Designing a minibinder against serine acetyltransferase

The target is serine acetyltransferase from Halopseudomonas salegens, possibly a single domain of it. Its site spans a helical face rich in aromatic and aliphatic side chains, a strand near the C-terminus, and neighbouring loops.

Target sequence: MPTPSTISDLKDFWTSEILGKGKPFSWLRLLRRASRSNSCNCLFWLRLAQYLDTRPHRFTHSLAKRISKSLARRFGVEIMLGAEIDKGLKMDHPNAIVIYSGVRIGKNCTLRQSTTIGSVEAGNQAIMVGDNVNIGAHTCIIGSNLRIGDNVIIGAMSFINKDVPDNVTYITQKTSTIIPHQPPA

Starting binder, 69 residues: HDVMIPLADLTEEDKRRLAREYGMKGAFGGEDDDDDDVDPEDAPRNFARQAAAILFMAYFFPDPDFLAN

This is the structural model for those sequences.
Amino acid sequence: MPTPSTISDLKDFWTSEILGKGKPFSWLRLLRRASRSNSCNCLFWLRLAQYLDTRPHRFTHSLAKRISKSLARRFGVEIMLGAEIDKGLKMDHPNAIVIYSGVRIGKNCTLRQSTTIGSVEAGNQAIMVGDNVNIGAHTCIIGSNLRIGDNVIIGAMSFINKDVPDNVTYITQKTSTIIPHQPPA
Amino acid sequence: HDVMIPLADLTEEDKRRLAREYGMKGAFGGEDDDDDDVDPEDAPRNFARQAAAILFMAYFFPDPDFLAN
């Protein structure tokens, strides 16, 4: 399930992302790790908000929205509740990340600061990101009906508006010109 | 411009070079990042807010397995 919909799911997400894959669940370890790490703190609340949004009650939906607004204020992290992000998410670092509704991300994704994933067009035009994708800082994945494959590594400062096949490293090469102003007197 | 390099084509030297040049440190191997720590004065507040949320969930959504470790 690409979003926590039961308590058991929520514990599995927290275990894989905060406690360590394959480790036994422990409330005390969860609270200690999530209280002392910005990445783990962000993940704790994100997954709780996603779980609350799956509940059939309006007040849990309101709580989910309040948590989302708090994450935006505290970290600048705006992961819309309609986004589906599977287990093993890593945020390195949880700053200025924007993920719009209609985005689906597979297992074991790494997101880095200042990354935006979303559609430029109104409507339900999906962006699909596969499993084991490592996204460099300051990356924009913008488009409609876009697919990033499995086992992809994306270099920093990439702008991606086309499909990326499985098992590649995507880099954005640039050339720079250094123009001196004038020699020292 | 964009370049897509099949992972099977990367040597260990290529990986080190790409990690350095394109900000992919840790993409080919793990890394600890101590800059992720909260301010020590914030940790107790974070703990308290998280604990309160868990207790609220336990009270309003009874599930016999909720608080089990």

All structures and binding effects here come from computation rather than measurement. Each candidate is made from the best design so far, called the reference, and compared with it. Residues belong to the binder unless marked as the target's.

1. Is the variant with threonine in place of Leu7 and arginine in place of Phe60 predicted to bind more strongly? Result: No, it appears to bind far more weakly. In the reference, loop residue Leu7 rests against target Asn151, Asn167 and Val168, while Phe60, in the second helix, has no steady partner. The candidate cannot be placed reliably, so contacts do not explain the loss.

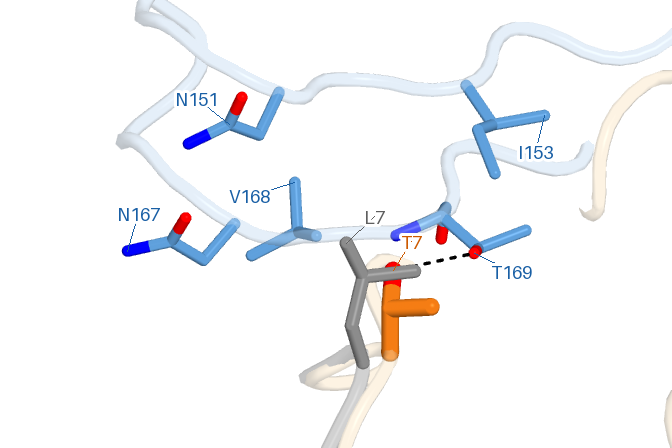
Threonine in place of Leu7 near target Asn167 and Val168, with the old side chain gray, the new one orange and target residues blue. These views use one predicted model apiece and draw its polar contacts as dashes; the text goes by what most predictions agree on, which may be fewer bonds.

2. Do arginine in place of Phe60 and tyrosine in place of Phe61 improve predicted recognition? Result: No, modelled recognition worsens sharply. Loop residue Phe61 touches target Thr60 in the reference, but the candidate has no dependable binding mode. Suspicion falls on Arg60, which it shares with candidate 1.

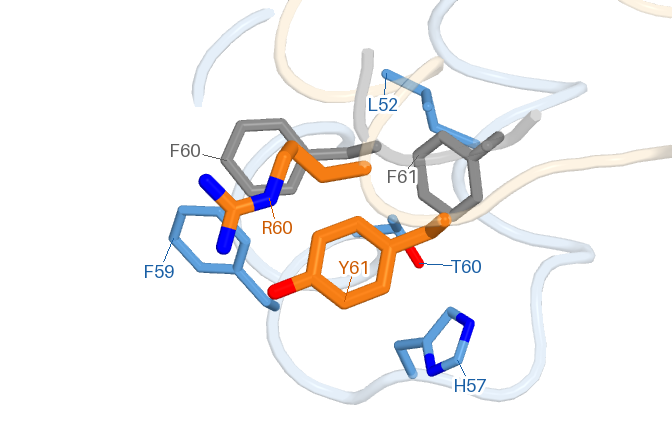
Arginine in place of Phe60 and tyrosine in place of Phe61, near target Phe59 and Thr60.

3. Is the variant with methionine in place of Ala53 and tyrosine in place of Phe61 worth pursuing? Result: Not for binding, which is predicted to be about unchanged. Met53, in the second helix, keeps alanine's contact with target Trp45 and reaches target Leu63, which Phe56 releases. Tyr61 adds target Arg55 and His57. These contacts bring no net gain, and the reference stays.

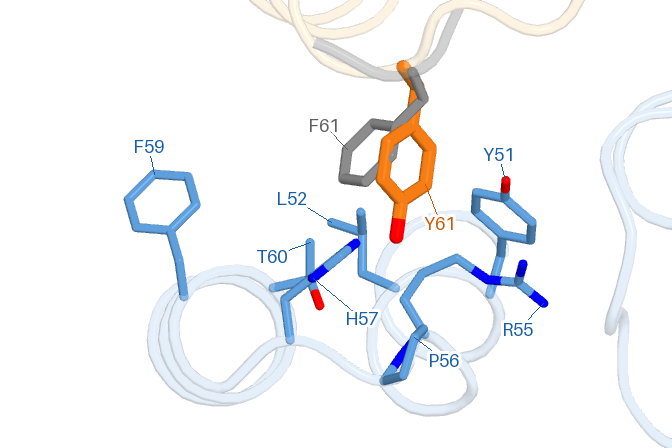
Tyrosine in place of Phe61, near target Arg55, His57 and Thr60.

4. Are glutamine in place of Asn46 and glutamate in place of Gln50 likely to strengthen binding? Result: No, they are predicted to weaken it. Both new side chains, on the second helix, hydrogen-bond to target Asn41, but position 46 loses its bond to the backbone of target Ser35, and position 50 its bond to that of target Ala34. The exchange may be a poor one.

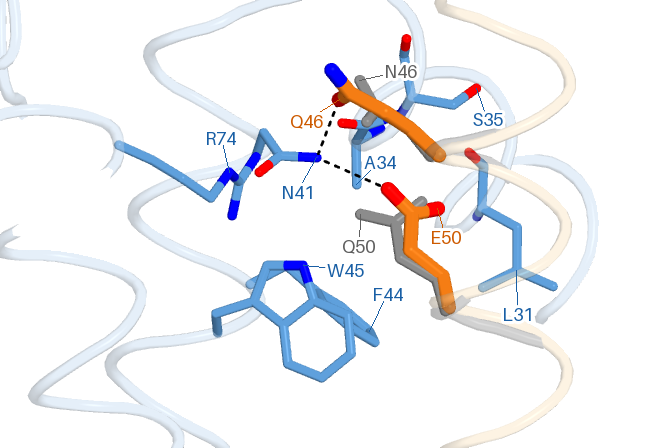
Glutamine in place of Asn46 and glutamate in place of Gln50, near target Ala34, Ser35 and Asn41.

5. Would the variant with methionine in place of Ala53, arginine in place of Phe60 and leucine in place of Phe66 bind better or worse? Result: Far worse than the reference, by prediction. Phe66, in the tail, normally lies against target Ile7 and Trp27. No trustworthy structure shows what leucine does, and Arg60 is again the likeliest cause.

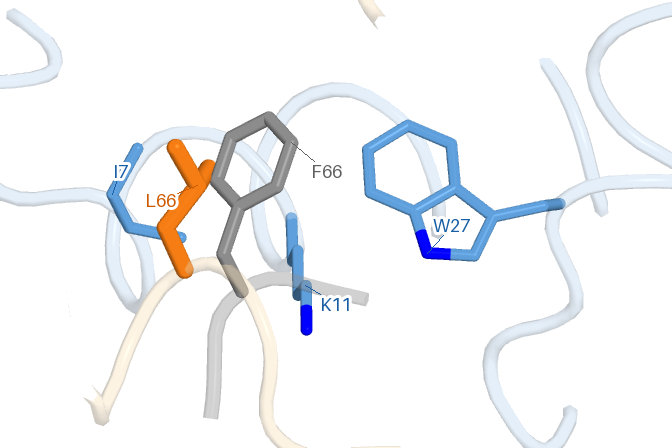
Leucine in place of Phe66, overlaid on the reference pose near target Ile7, Lys11 and Trp27.

6. Is the variant with glutamate in place of Asp37 and asparagine in place of Gln50 predicted to bind more strongly? Result: No, it appears comparable, and neither edit is kept. Either acid at loop position 37 only grazes the target. The shorter Asn50 trades hydrogen bonds to the backbone of target Ala34 and Ser35 for bonds to target Asn41 and Trp45.

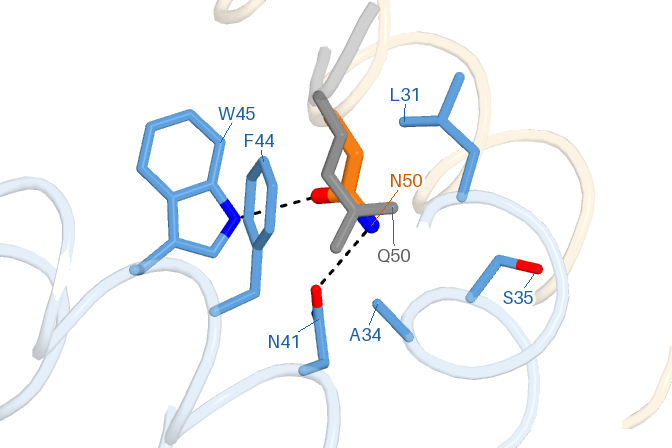
Asparagine in place of Gln50, near target Ala34, Ser35, Asn41 and Trp45.

7. Do glutamate in place of Phe28 and arginine in place of Phe47 improve predicted recognition? Result: No, modelled recognition worsens greatly. In the reference, loop residue Phe28 covers target Ile153, and Phe47, in the second helix, meets target Leu28 and Leu31. Charges probably suit these greasy patches poorly, though the candidate's placement is uncertain and neither edit is isolated.

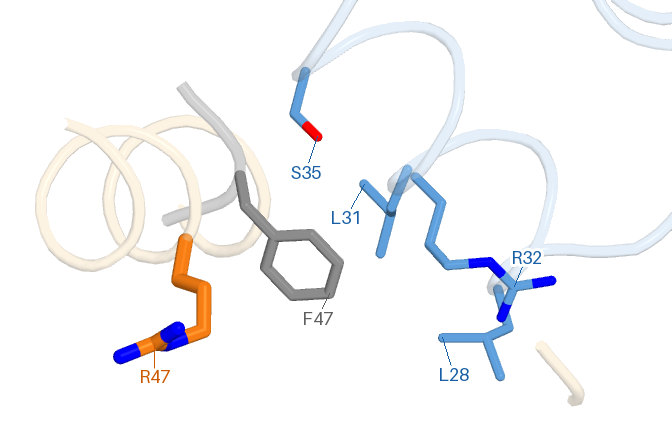
Arginine in place of Phe47, overlaid on the reference pose near target Leu28 and Leu31.

8. Is the variant with threonine in place of Leu7 and glutamate in place of Asn69 worth pursuing? Result: Yes, it is predicted to bind better and becomes the reference. Thr7 gives up leucine's packing, keeps the backbone bond to target Asn167 and adds hydrogen bonds to target Thr169. Terminal Glu69 settles against target Ser26 and Trp27, bonding to the latter's backbone, where asparagine hardly made contact. Either edit could supply the gain.

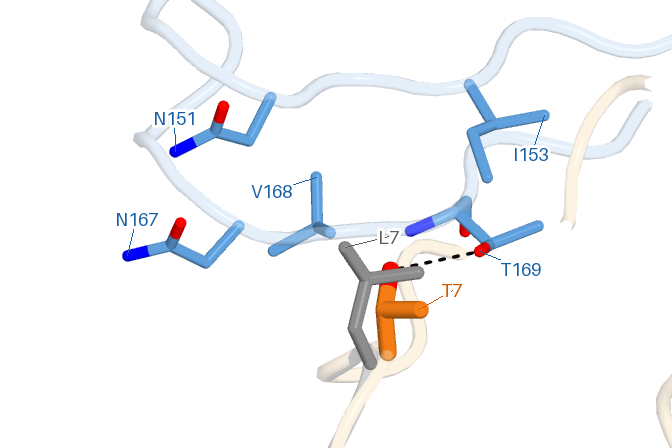
Threonine in place of Leu7, near target Asn167 and Thr169.

9. Are tyrosine in place of Asp34 and isoleucine in place of Asp63 likely to strengthen binding? Result: No, they are predicted to weaken it severely. Of these loop residues, Asp34 sits near the like-charged target Asp92, and Asp63 merely brushes target Ile7. Both changes look chemically reasonable, yet no reliable complex emerges, and the contacts do not say why.

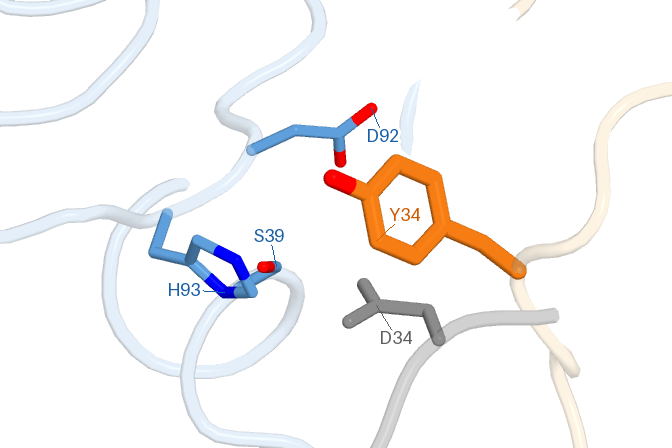
Tyrosine in place of Asp34, near target Ser39, Asp92 and His93.

10. Would the variant with glutamate in place of Asp37 and arginine in place of Phe60 bind better or worse? Result: Far worse than the reference in the computation, with no settled placement. Phe60 leans on target Phe59 in this reference. Glu37 is tolerated in candidate 6, so the likely problem is arginine's charge, disturbing either that nonpolar neighbourhood or the binder's own fold.

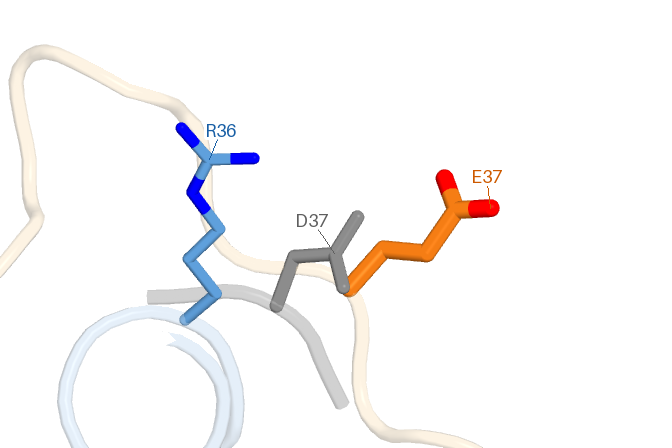
Glutamate in place of Asp37, near target Arg36.

11. Is the variant with tyrosine in place of Phe28, asparagine in place of Gln50 and leucine in place of Phe66 predicted to bind more strongly? Result: Yes, it appears to, and all three edits carry forward. Tyr28 still covers target Ile153 and, having a hydroxyl, also bonds to target Thr169. Asn50 again bonds to target Asn41 and Trp45. Leu66 preserves packing with target Ile7 and Trp27 and regains a backbone bond to the latter. No single edit can be credited.

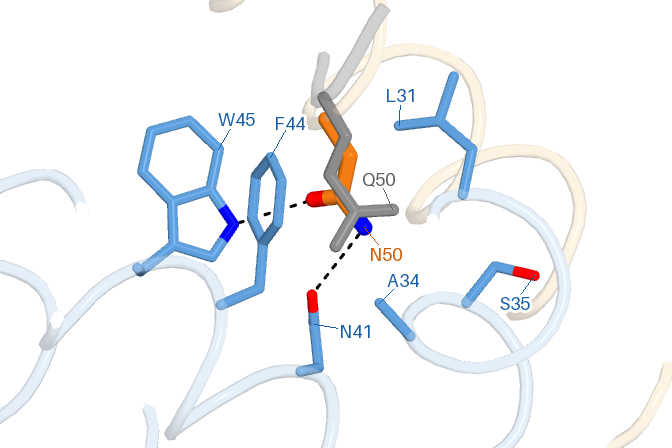
Asparagine in place of Gln50, near target Asn41, Phe44 and Trp45.

12. Do leucine in place of Tyr22, alanine in place of Ile54 and histidine in place of Glu69 improve predicted recognition? Result: No, modelled recognition worsens. Position 22, in the first helix, leaves target Ala156, Ile171 and Gln173 for target Arg112 and Gly155. The small Ala54, in the second helix, keeps target Trp27 but loses target Trp14 and Phe44. His69 touches target Phe25 instead of bonding to target Trp27. Any of these losses may contribute.

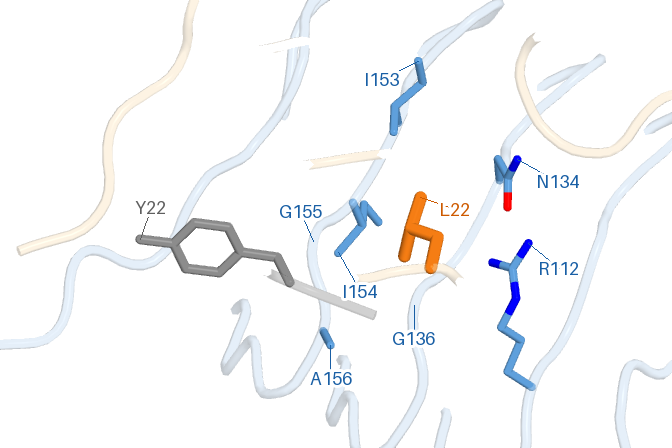
Leucine in place of Tyr22 near target Arg112, Gly155 and Ala156, with the old binder overlaid on the new pose.

13. Is the variant with phenylalanine in place of Tyr28, serine in place of Asp36 and glycine in place of Ala43 worth pursuing? Result: No, it is predicted to bind far worse. Loop residue Asp36 hydrogen-bonds to target Ser37, Asn38 and Ser39, a network that vanishes with serine. Phe28 loses the bond to target Thr169. Position 43 scarcely meets the target either way, although glycine may loosen the second helix.

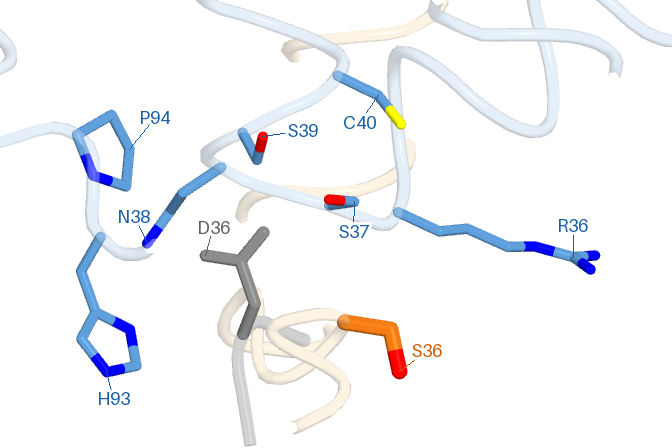
Serine in place of Asp36, near target Ser37, Asn38 and Ser39.

14. Are phenylalanine in place of Val3, serine in place of Asn46 and methionine in place of Leu67 likely to strengthen binding? Result: No, much weaker binding is expected. Phe3 retains strand pairing with target Ile171, and tail position 67 stays peripheral. Ser46 loses the bond to the backbone of target Ser35, while Asp36 loses bonds to target Ser37 and Asn38. Disruption of this polar patch is a plausible cause.

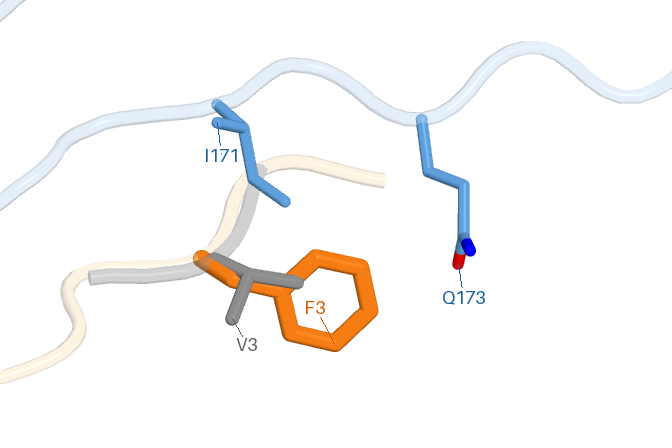
Phenylalanine in place of Val3, near target Ile171 and Gln173.

15. Would the variant with glutamate in place of Met57 and methionine in place of Leu66 bind better or worse? Result: Far worse than the reference, as modelled. The binder shifts, Glu57 in the second helix abandons methionine's packing with target Leu48 and Tyr51, and Met66 leaves target Ile7, Lys11 and Trp27. The cost of burying a carboxylate could explain the move, but the edits are not separated.

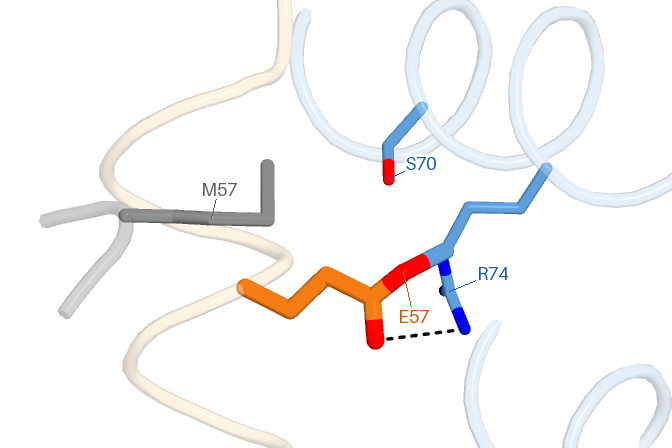
Glutamate in place of Met57 near target Ser70 and Arg74, with the old binder overlaid on the new pose.

16. Is the variant with histidine in place of Thr7, aspartate in place of Val38 and proline in place of Glu41 predicted to bind more strongly? Result: No, it appears to bind far more weakly. His7 keeps threonine's bonds and adds packing, but loop residue Asp38 loses valine's hold on target Arg36 through Asn38, and the Asp36 network frays. Extra charge may unsettle this acidic loop. Pro41 has no steady target contact but could alter the second helix.

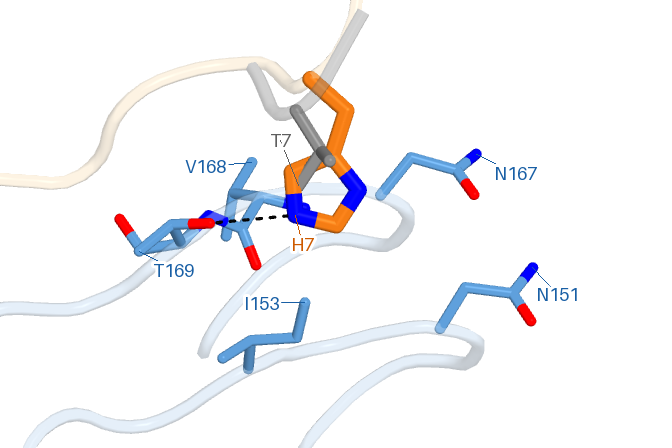
Histidine in place of Thr7, near target Ile153, Asn167 and Thr169.

17. Do alanine in place of Met4 and lysine in place of Asp63 improve predicted recognition? Result: No, modelled recognition falls steeply. From the strand, Met4 reaches target Lys162, Val164, Pro165 and Tyr170, whereas alanine meets only target Val168. Lys63 drops aspartate's contact with target Ile7. Lost packing may matter, but so may Asp63, which is also replaced in candidate 9.

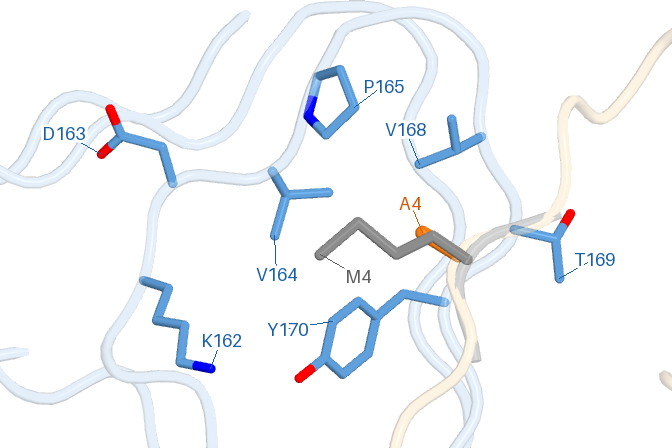
Alanine in place of Met4, near target Val164, Pro165, Val168 and Tyr170.

18. Is the variant with isoleucine in place of Met24 and methionine in place of Ala53 worth pursuing? Result: Yes, it is predicted to bind better, and both edits are kept. Loop residue Ile24 holds target Ile153 and Gly155 but releases target Ile154 and Thr169. Met53 spans target Trp45 and Leu63, while Met57 gains target Leu52. Fuller nonpolar packing may help, though Met53 brings no net gain alongside Tyr61 in candidate 3 and cannot take sole credit.

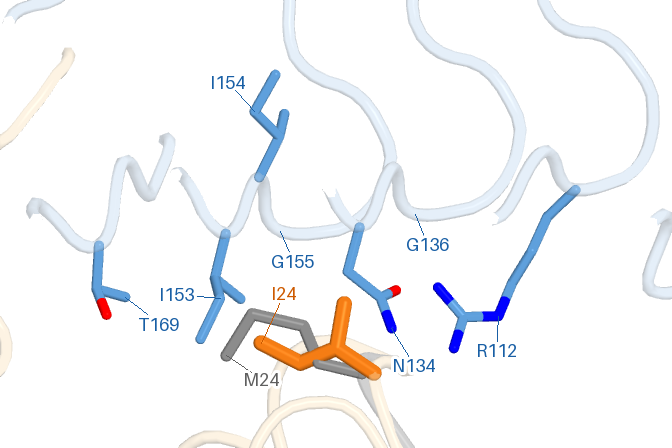
Isoleucine in place of Met24, near target Ile153 and Gly155.

Candidate 18 is the best overall, with a confidently modelled interface and far better predicted binding than the start. It carries Thr7, Ile24, Tyr28, Asn50, Met53, Leu66 and Glu69.

Final sequence: HDVMIPTADLTEEDKRRLAREYGIKGAYGGEDDDDDDVDPEDAPRNFARNAAMILFMAYFFPDPDLLAE

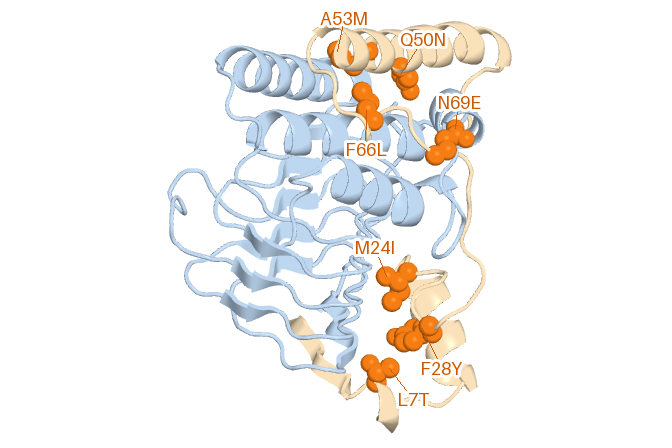
The final complex, with the target pale blue, the binder pale orange and side chains that differ from the start as orange spheres.

What does this target want from a binder? Along the target's strand, the predictions favor backbone pairing through binder positions 1, 3, 5 and 7, a long nonpolar side chain at 4, and hydroxyls at 7 and 28 facing target Thr169. Nearby, they favor tyrosine at 22 and isoleucine at 24. The target's polar stretch around Ser35 to Asn41 suits Asp36, Val38 and short amides at 46 and 50. Its helical face suits nonpolar side chains at 47, 53, 54, 57 and 66, with Glu69 at the edge.

The predictions most consistently disfavor arginine at 60. With less certainty, because the edits come in groups, they also argue against charges at 28, 38, 47 and 57, smaller side chains at 4, 36, 46 and 54, and replacing Asp34 or Asp63.